Target, an NAD(+)--protein-arginine ADP-ribosyltransferase from Cytophagales (possibly one domain of it): MQVITEYTRHSYRAINRALSAGDVTEQAAALIEAVSALPALPGTSYRTFWVDDLEGMVTTLKSGKVLYSAFTSTSRLRSVAERVNGNVKLTIEGYSGWDIAPYSDAPLEMETLFLPGRTFRVKRVRVKTIAGRLGSVEADLVEL

Starting nanobody: EVQLVESGGGLVQAGGSLRLSCVASGITLKYRLNAWYRQPPGNERDWVATIIVTVTHYADSVKGRFTVSRDNAKNTLYLQMNSLEPEDTATYYCWDNKANIWGQGTLVTVSS

Here is the predicted structure of the unmutated complex.
């Protein structure tokens, strides 16, 4: 009950920073086990985020498959993701995401959470330019 | 020094089984994201299976036939491969996310 709520409130930055550096802390391990014990919620969800190296992100997406080493927070509502300021926009067809809205301080955001270590196939990549420079990227992912 | 060493590959008939091992040194696998990949002859390295803590995930082509596991006391990652098919012929690699290192690979050949 409390470990998921604490993730959404306080600990997500520390947990995801450590996971992105390859460190599975005891706190991250407890969350992974708690989430993995719950039934999956298949469906479409959306994520917008910012990267400093957009060219590198485009290269990674165009390679066709991506593995995320940290938790991937998404919304089942496109409008929620669209309010986030970012240069990367993902549409994800998922099979193992979990509905954490009941445990969140913002349940109307309809959050779906994917565990670390999931691999996604990249179906489509759309690059947008602004004044001849790389401005943003959109990609459609399918969980493998 | 950090090393991953795969073993257990070989020649096996279709329908057979093999168990691959990946022994780690210089790192402790218990709290790591680890994976198995394979590279079929003349092809790209493909993802096979992932383990993080106790949670496992498999490529569709191996689901139900392959099992990834980790023995923390032996600091060893395993891949149990059952019901092998000729299409499983590849060099198999273990991978550690944090160190971003690969083992040398172990060749599995499945004959029909």
């Amino acid at each position: 009950m409390q470990v998921i709520t604490e993730y959404t409130r306080h600990s997500y930055r520390a947990i995801n920073r450590a996971l992105s550096a390859g460190d599975v802390t005891e706190q991250a391990a407890a969350l992974i086990e708690a989430v993995s014990a719950l039934p999956a919620l298949p469906g479409t969800s959306y994520r917008t985020f910012w990267v400093d190296d957009l060219e590198g992100m485009v290269t990674t997406l165009k390679s066709g498959k991506v593995l995320y080493s940290a938790f991937t927070s998404t919304s089942r509502l496109r409008s929620v993701a669209e309010r986030v300021n970012g240069n990367v926009k993902l549409t994800i067809e998922g099979y193992s995401g979990w509905d954490i809205a009941p445990y969140s301080d913002a349940p109307l955001e309809m959050e779906t959470l994917f565990l670390p270590g999931r691999t996604f196939r990249v179906k489509r990549v759309r690059v947008k330019t602004i004044a001849g420079r790389l401005g943003s990227v959109e990609a459609d992912l399918v969980e493998l | 020094e950090v090393q991953l060493v795969e073993s257990g590959g070989g020649l096996v008939q279709a329908g057979g089984s093999l168990r691959l091992s990946c022994v780690a040194s210089g790192i402790t696998l218990k709290y790591r994201l680890n994976a198995w990949y394979r590279q079929p002859p003349g092809n790209e390295r493909d993802w096979v299976a992932t383990i993080i803590v106790t949670v496992t995930h498999y490529a569709d082509s191996v689901k139900g036939r392959f099992t990834v596991s980790r023995d923390n006391a032996k600091n060893t990652l395993y891949l149990q491969m059952n019901s092998l098919e000729p299409e499983d012929t590849a060099t198999y690699y273990c991978w550690d996310n944090k160190a971003n290192i690969w083992g040398q690979g172990t060749l599995v050949t499945v004959s029909s």

The site spans the target's helical residues Ala29, Ile32 and Glu33, its loops around Val24 and Gly117, strand residues Leu67 and Arg118, and terminal Leu144. The nanobody meets it with all three binding loops, CDR1 to CDR3, and framework Trp47.

Numbering is sequential along each chain, not by an antibody scheme, and residues are the nanobody's unless assigned to the target. All structures and changes in binding are predictions, not measurements.

## Candidate 1

Can the Arg32→His variant out-bind the starting design? Yes, it is predicted to, and it becomes the working design. Both side chains at this CDR1 position only graze target Val24, so the contacts do not explain the gain.

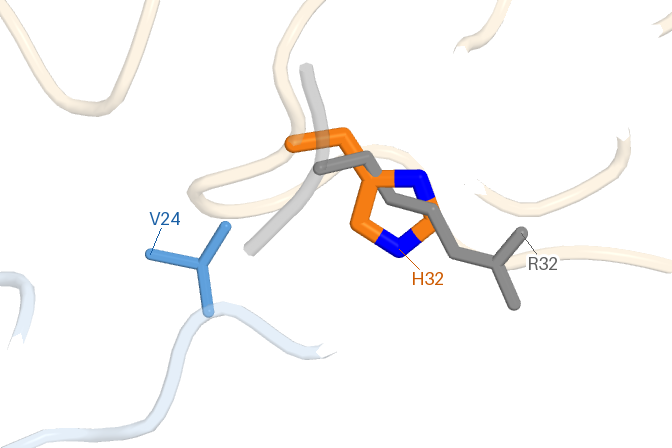
Arg32→His beside target Val24, with the old side chain gray, the new one orange and the target blue. In every panel, a dashed line is a polar contact in that particular model; only those that persist from model to model count as bonds in the text.

## Candidate 2

How does the Val55→Leu variant bind compared with the working design? Far more weakly, by prediction, so valine stays. In CDR2, Val55 nestles against target Ile32, Ser36 and Leu115, while the leucine variant has no reliable placement. Both residues are hydrophobic, which suggests a problem of size or shape.

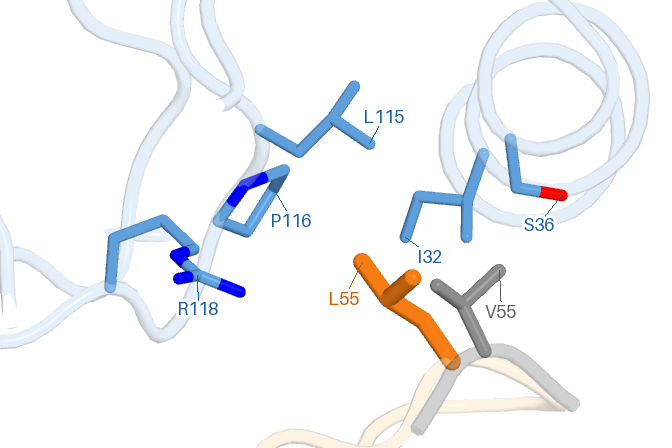
Val55→Leu near target Ile32, Ser36 and Leu115.

## Candidate 3

What is the call on Leu33→Phe/Val55→Tyr/His57→Asn/Asn97→Arg: keep, cut or indifferent? Cut; predicted binding worsens sharply. Leu33 rests on target Ser69 and Gly117, Val55 on the patch around target Ile32, and His57 on target Arg118, while Asn97 is peripheral. The variant yields no dependable complex. The new rings may crowd the interface, but no single substitution can be blamed.

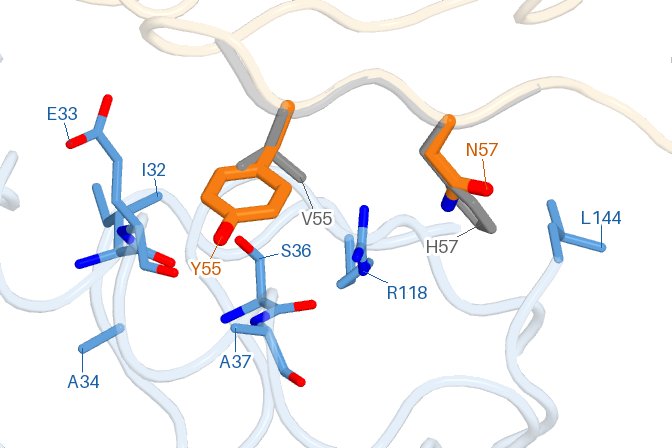
Val55→Tyr/His57→Asn overlaid on the earlier pose, near target Ile32, Ser36 and Arg118.

## Candidate 4

What happens to affinity when Thr50→Asn is introduced? Predicted affinity holds about steady, and threonine stays. Thr50 in CDR2 lies against target Gly117, whereas asparagine hydrogen-bonds to that residue's backbone. Meanwhile Trp47, Val55 and Trp95 lose touch with target Leu144, Ser36 and Leu67, respectively, which may cancel the new bond's benefit.

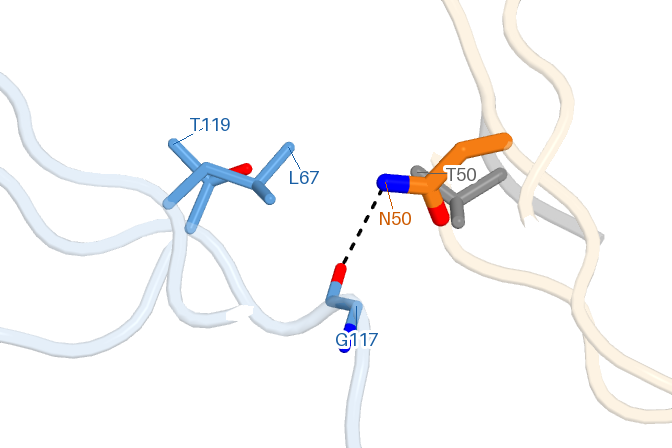
Thr50→Asn with target Leu67, Gly117 and Thr119.

## Candidate 5

Can the Ile52→Arg variant out-bind the working design? No, it is predicted to fall far short. Ile52 in CDR2 sits among target Val24, Ile32 and Pro116, and with arginine no convincing bound arrangement emerges. A long, charged side chain probably suits this nonpolar patch poorly.

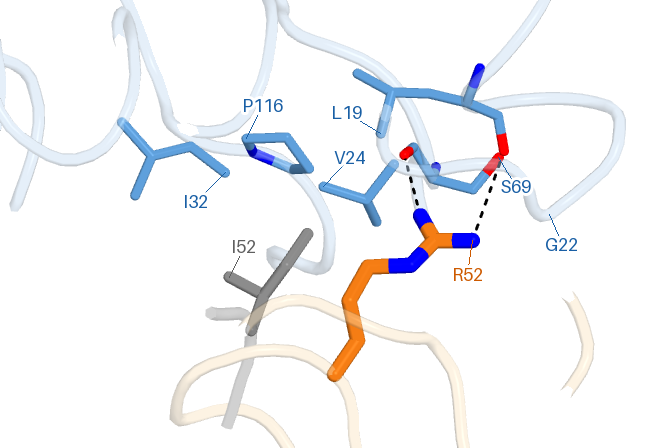
Ile52→Arg among target Val24, Ile32 and Pro116.

## Candidate 6

How does binding with Val55→Ile compare with the working design's? It is computed to be far weaker. Valine fits against target Ile32, Ser36 and Leu115, but the variant cannot be placed with confidence. Isoleucine keeps valine's branching and adds just one carbon, so this result, like leucine's, suggests very little spare room.

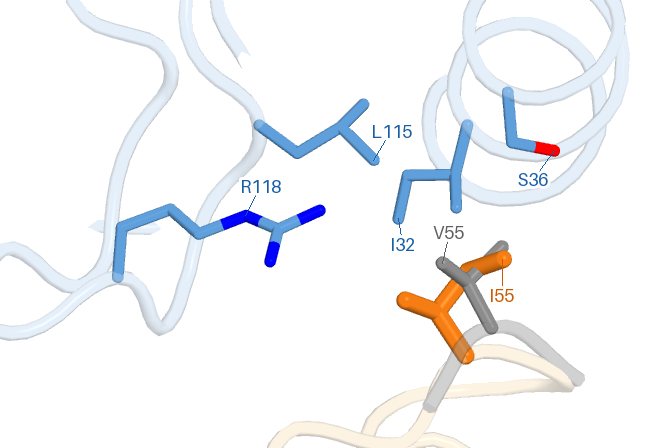
Val55→Ile near target Ile32, Ser36 and Leu115.

## Candidate 7

Is Tyr31→Phe one to keep, cut or treat with indifference? Cut; modelled binding worsens. Tyr31 in CDR1 touches target Val24 and Ala29, while phenylalanine reaches only Val24. The substitution removes just a hydroxyl, so this position may prefer a side chain with a polar group.

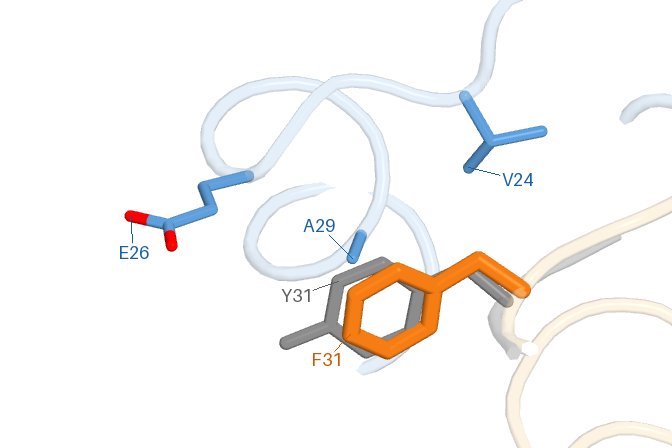
Tyr31→Phe with target Val24, Glu26 and Ala29.

## Candidate 8

What does Leu33→Arg do to affinity? Predicted affinity falls steeply. Leu33 in CDR1 lies against target Ser69 and Gly117, and the arginine variant finds no reliable fit. Packing so close to small target residues probably leaves little space for a longer side chain, or for water around its charge.

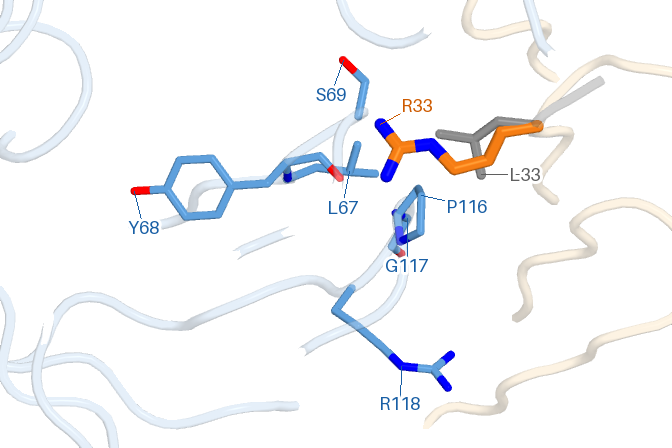
Leu33→Arg overlaid on the earlier pose, near target Leu67, Ser69 and Gly117.

## Candidate 9

Can the Thr50→Tyr variant bind more tightly than the working design? No, it falls far short in the prediction. Threonine's contact with target Gly117 gives way to an uncertain complex. Since asparagine is tolerated here, the bulk of the ring is the likely difficulty.

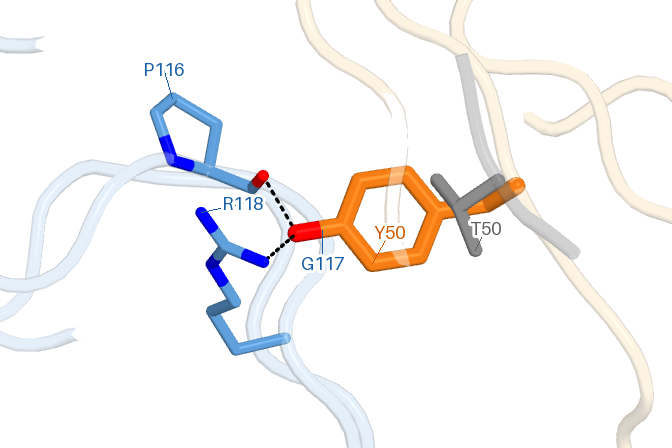
Thr50→Tyr beside target Pro116, Gly117 and Arg118.

## Candidate 10

How does the Tyr31→Arg variant bind relative to the working design? It is predicted to bind more tightly, and Arg31 is carried forward with His32. Arginine gives up tyrosine's contact with target Ala29, but stays against target Val24 and hydrogen-bonds to its backbone. A carbon stem for packing and a polar tip for bonding plausibly account for the gain.

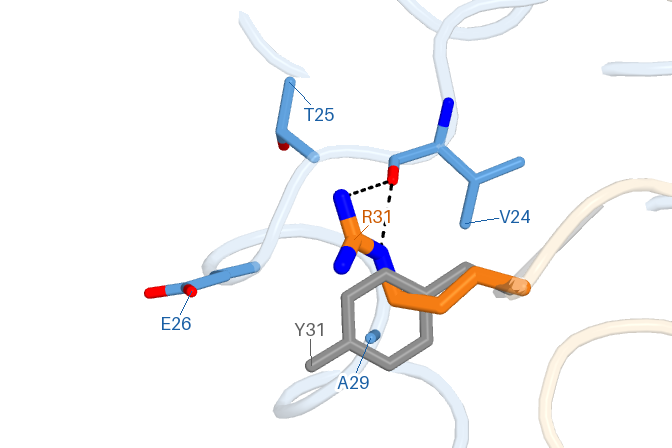
Tyr31→Arg with target Val24, Thr25, Glu26 and Ala29.

## Candidate 11

What is the verdict on Arg31→Met/His32→Phe/Thr54→Ile/Tyr58→Leu: keep, cut or indifferent? Cut; computed binding worsens greatly. Met31 touches target Val24 and Ala29 but lacks arginine's backbone hydrogen bond. Phe32 settles against target Asp23 and Val24, and Ile54 against target Glu33, where their predecessors made only glancing contact. Position 58 has no lasting contact either way, and Lys98 loses its packing against target Asp23.

The lost bond and the greasy groups beside acidic residues may both cost something, though their effects cannot be separated.

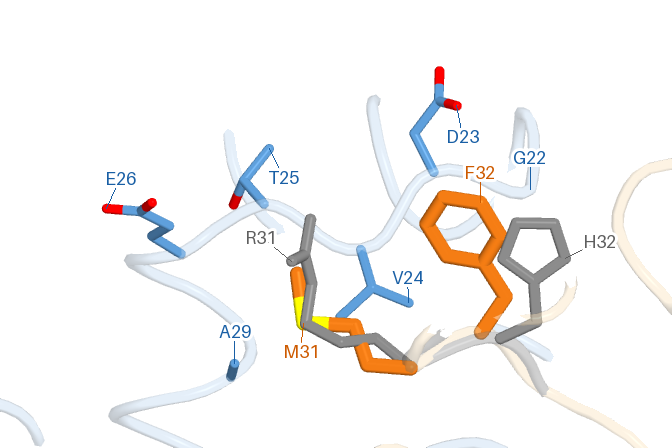
Arg31→Met/His32→Phe near target Asp23, Val24 and Ala29.

## Candidate 12

What happens to affinity with Ile52→Ser? It is expected to drop sharply. Isoleucine bridges target Val24, Ile32 and Pro116, while the serine variant has no well-defined binding position. Small, polar serine and long, charged arginine both fare badly, pointing to a need for hydrophobic packing here.

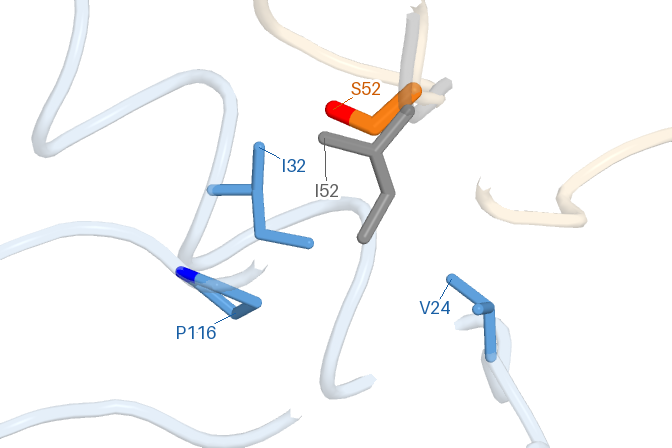
Ile52→Ser overlaid on the earlier pose, among target Val24, Ile32 and Pro116.

## Candidate 13

Can the Thr54→Tyr/Val55→Leu/His57→Glu/Asn97→Leu variant out-bind the working design? No, its predicted binding is far weaker. Beforehand, Val55 contacts target Ile32 and Ser36, His57 hydrogen-bonds to target Arg118, and Thr54 and Asn97 merely brush the surface. Afterwards there is no trustworthy complex to inspect. Leu55 is already very unfavorable alone and could be enough to explain this.

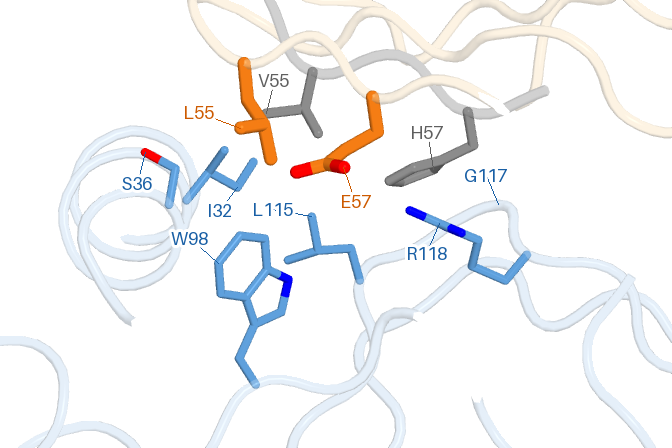
Val55→Leu/His57→Glu near target Ile32, Ser36 and Arg118.

## Candidate 14

Should Arg31→Val/Val55→Gln/Asn97→Gln/Lys98→His be kept, cut or regarded as neutral? Cut; predicted binding is much worse, with no secure placement. The set removes Arg31's hydrogen bond to target Val24 and replaces the CDR3 lysine that forms a salt bridge with target Asp23. It also puts a longer, polar residue where Val55 meets target Ile32. Any of these could matter, as could the change at peripheral Asn97.

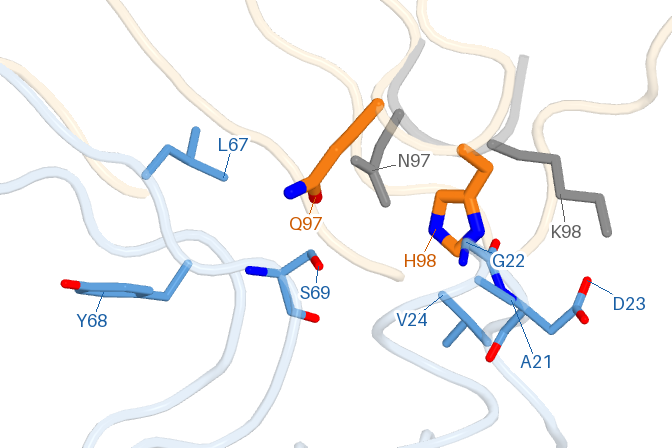
Asn97→Gln/Lys98→His overlaid on the earlier pose, near target Gly22, Asp23 and Ser69.

## Candidate 15

How does the Arg31→Asn/His32→Arg/Leu33→Gly/Val53→Ala variant compare with the working design? It is predicted to bind far more weakly, and its position on the target is unresolved. Positions 31 and 32 lie by target Val24, Leu33 covers target Ser69 and Gly117, and Val53 meets target Ala29, Ile32 and Glu33. Shrinking Leu33 and Val53 plausibly strips away useful packing, although neither substitution is tested alone.

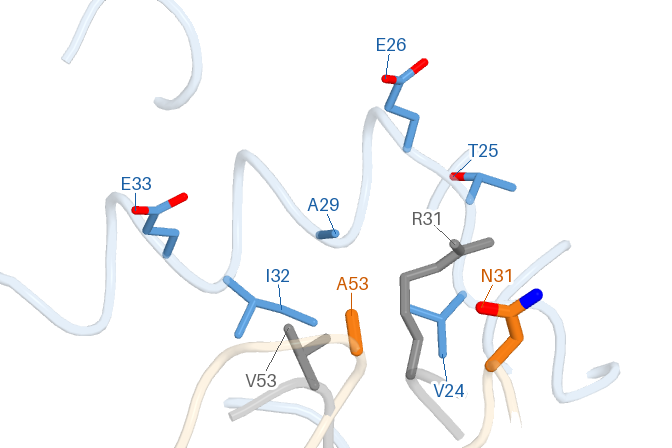
Arg31→Asn/Val53→Ala near target Val24, Ala29, Ile32 and Glu33.

## Candidate 16

What happens to affinity when Arg31→Asn/His32→Arg/His57→Gln/Ala99→Tyr is introduced? Predicted affinity rises, and all four substitutions are kept. Gln57 gives up histidine's hydrogen bond to target Arg118 but still lies against it, and now packs against target Thr119 and Leu144 and hydrogen-bonds to their backbones. The backbone of Thr56 also gains a bond to target Arg118.

Asn31 touches target Val24 without arginine's hydrogen bond, the restored Arg32 only grazes it, and Val55 loses target Ser36. Tyr99, like alanine, makes no steady contact. The bonds around Gln57 are a plausible source of the gain, but no candidate isolates that substitution.

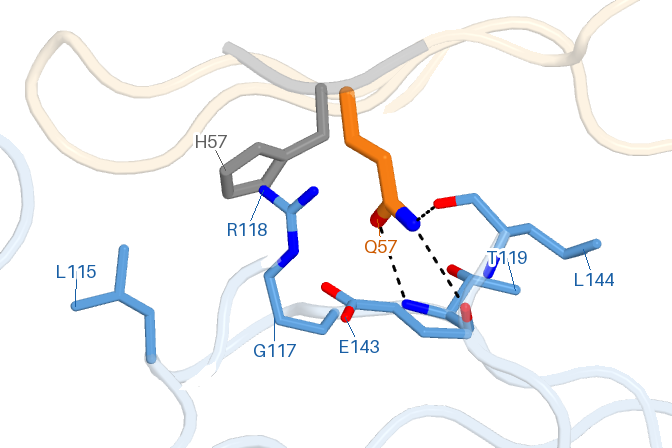
His57→Gln with target Arg118, Thr119 and Leu144.

## What the predictions favor

The best design overall is candidate 16: EVQLVESGGGLVQAGGSLRLSCVASGITLKNRLNAWYRQPPGNERDWVATIIVTVTQYADSVKGRFTVSRDNAKNTLYLQMNSLEPEDTATYYCWDNKYNIWGQGTLVTVSS

It differs from the start by Tyr31→Asn/His57→Gln/Ala99→Tyr and is predicted to bind far better, with moderate confidence in the modelled interface.

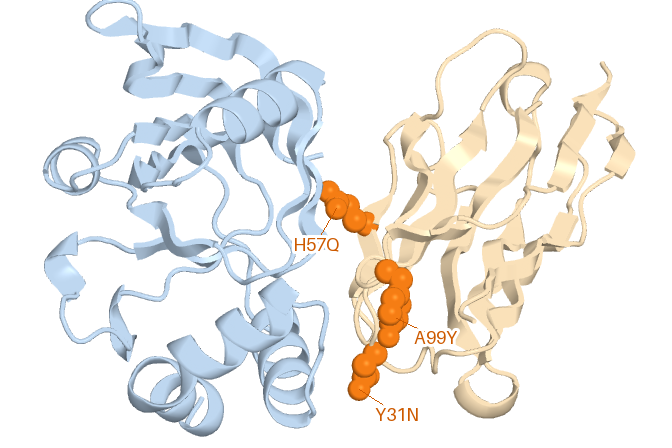
The final complex, with the target pale blue, the nanobody pale orange and side chains that differ from the start as orange spheres.

The predictions favor a closely fitted hydrophobic center: Ile52 against target Val24, Ile32 and Pro116, Val53 on the target helix, Val55 by target Leu115, and Leu33 over target Ser69 and Gly117. Trp47 and Trp95 add packing against target Leu144 and Leu67, respectively, though neither is varied.

Around that center, they favor polar side chains able to hydrogen-bond to the target's backbone. Position 50 accepts threonine or asparagine. At 31, arginine beats tyrosine, which beats phenylalanine, while Asn31 and Gln57 are supported only as part of a combination. The final model also has salt bridges from Lys98 to target Asp23 and from framework Asp46 to target Lys65, neither tested alone.

The predictions argue against enlarging Val55 even slightly, making Ile52 polar or charged, and placing arginine at 33 or a bulky ring at 50. Added hydrophobic contact is no guarantee of tighter predicted binding, as the set that puts greasy groups beside target Asp23 and Glu33 illustrates.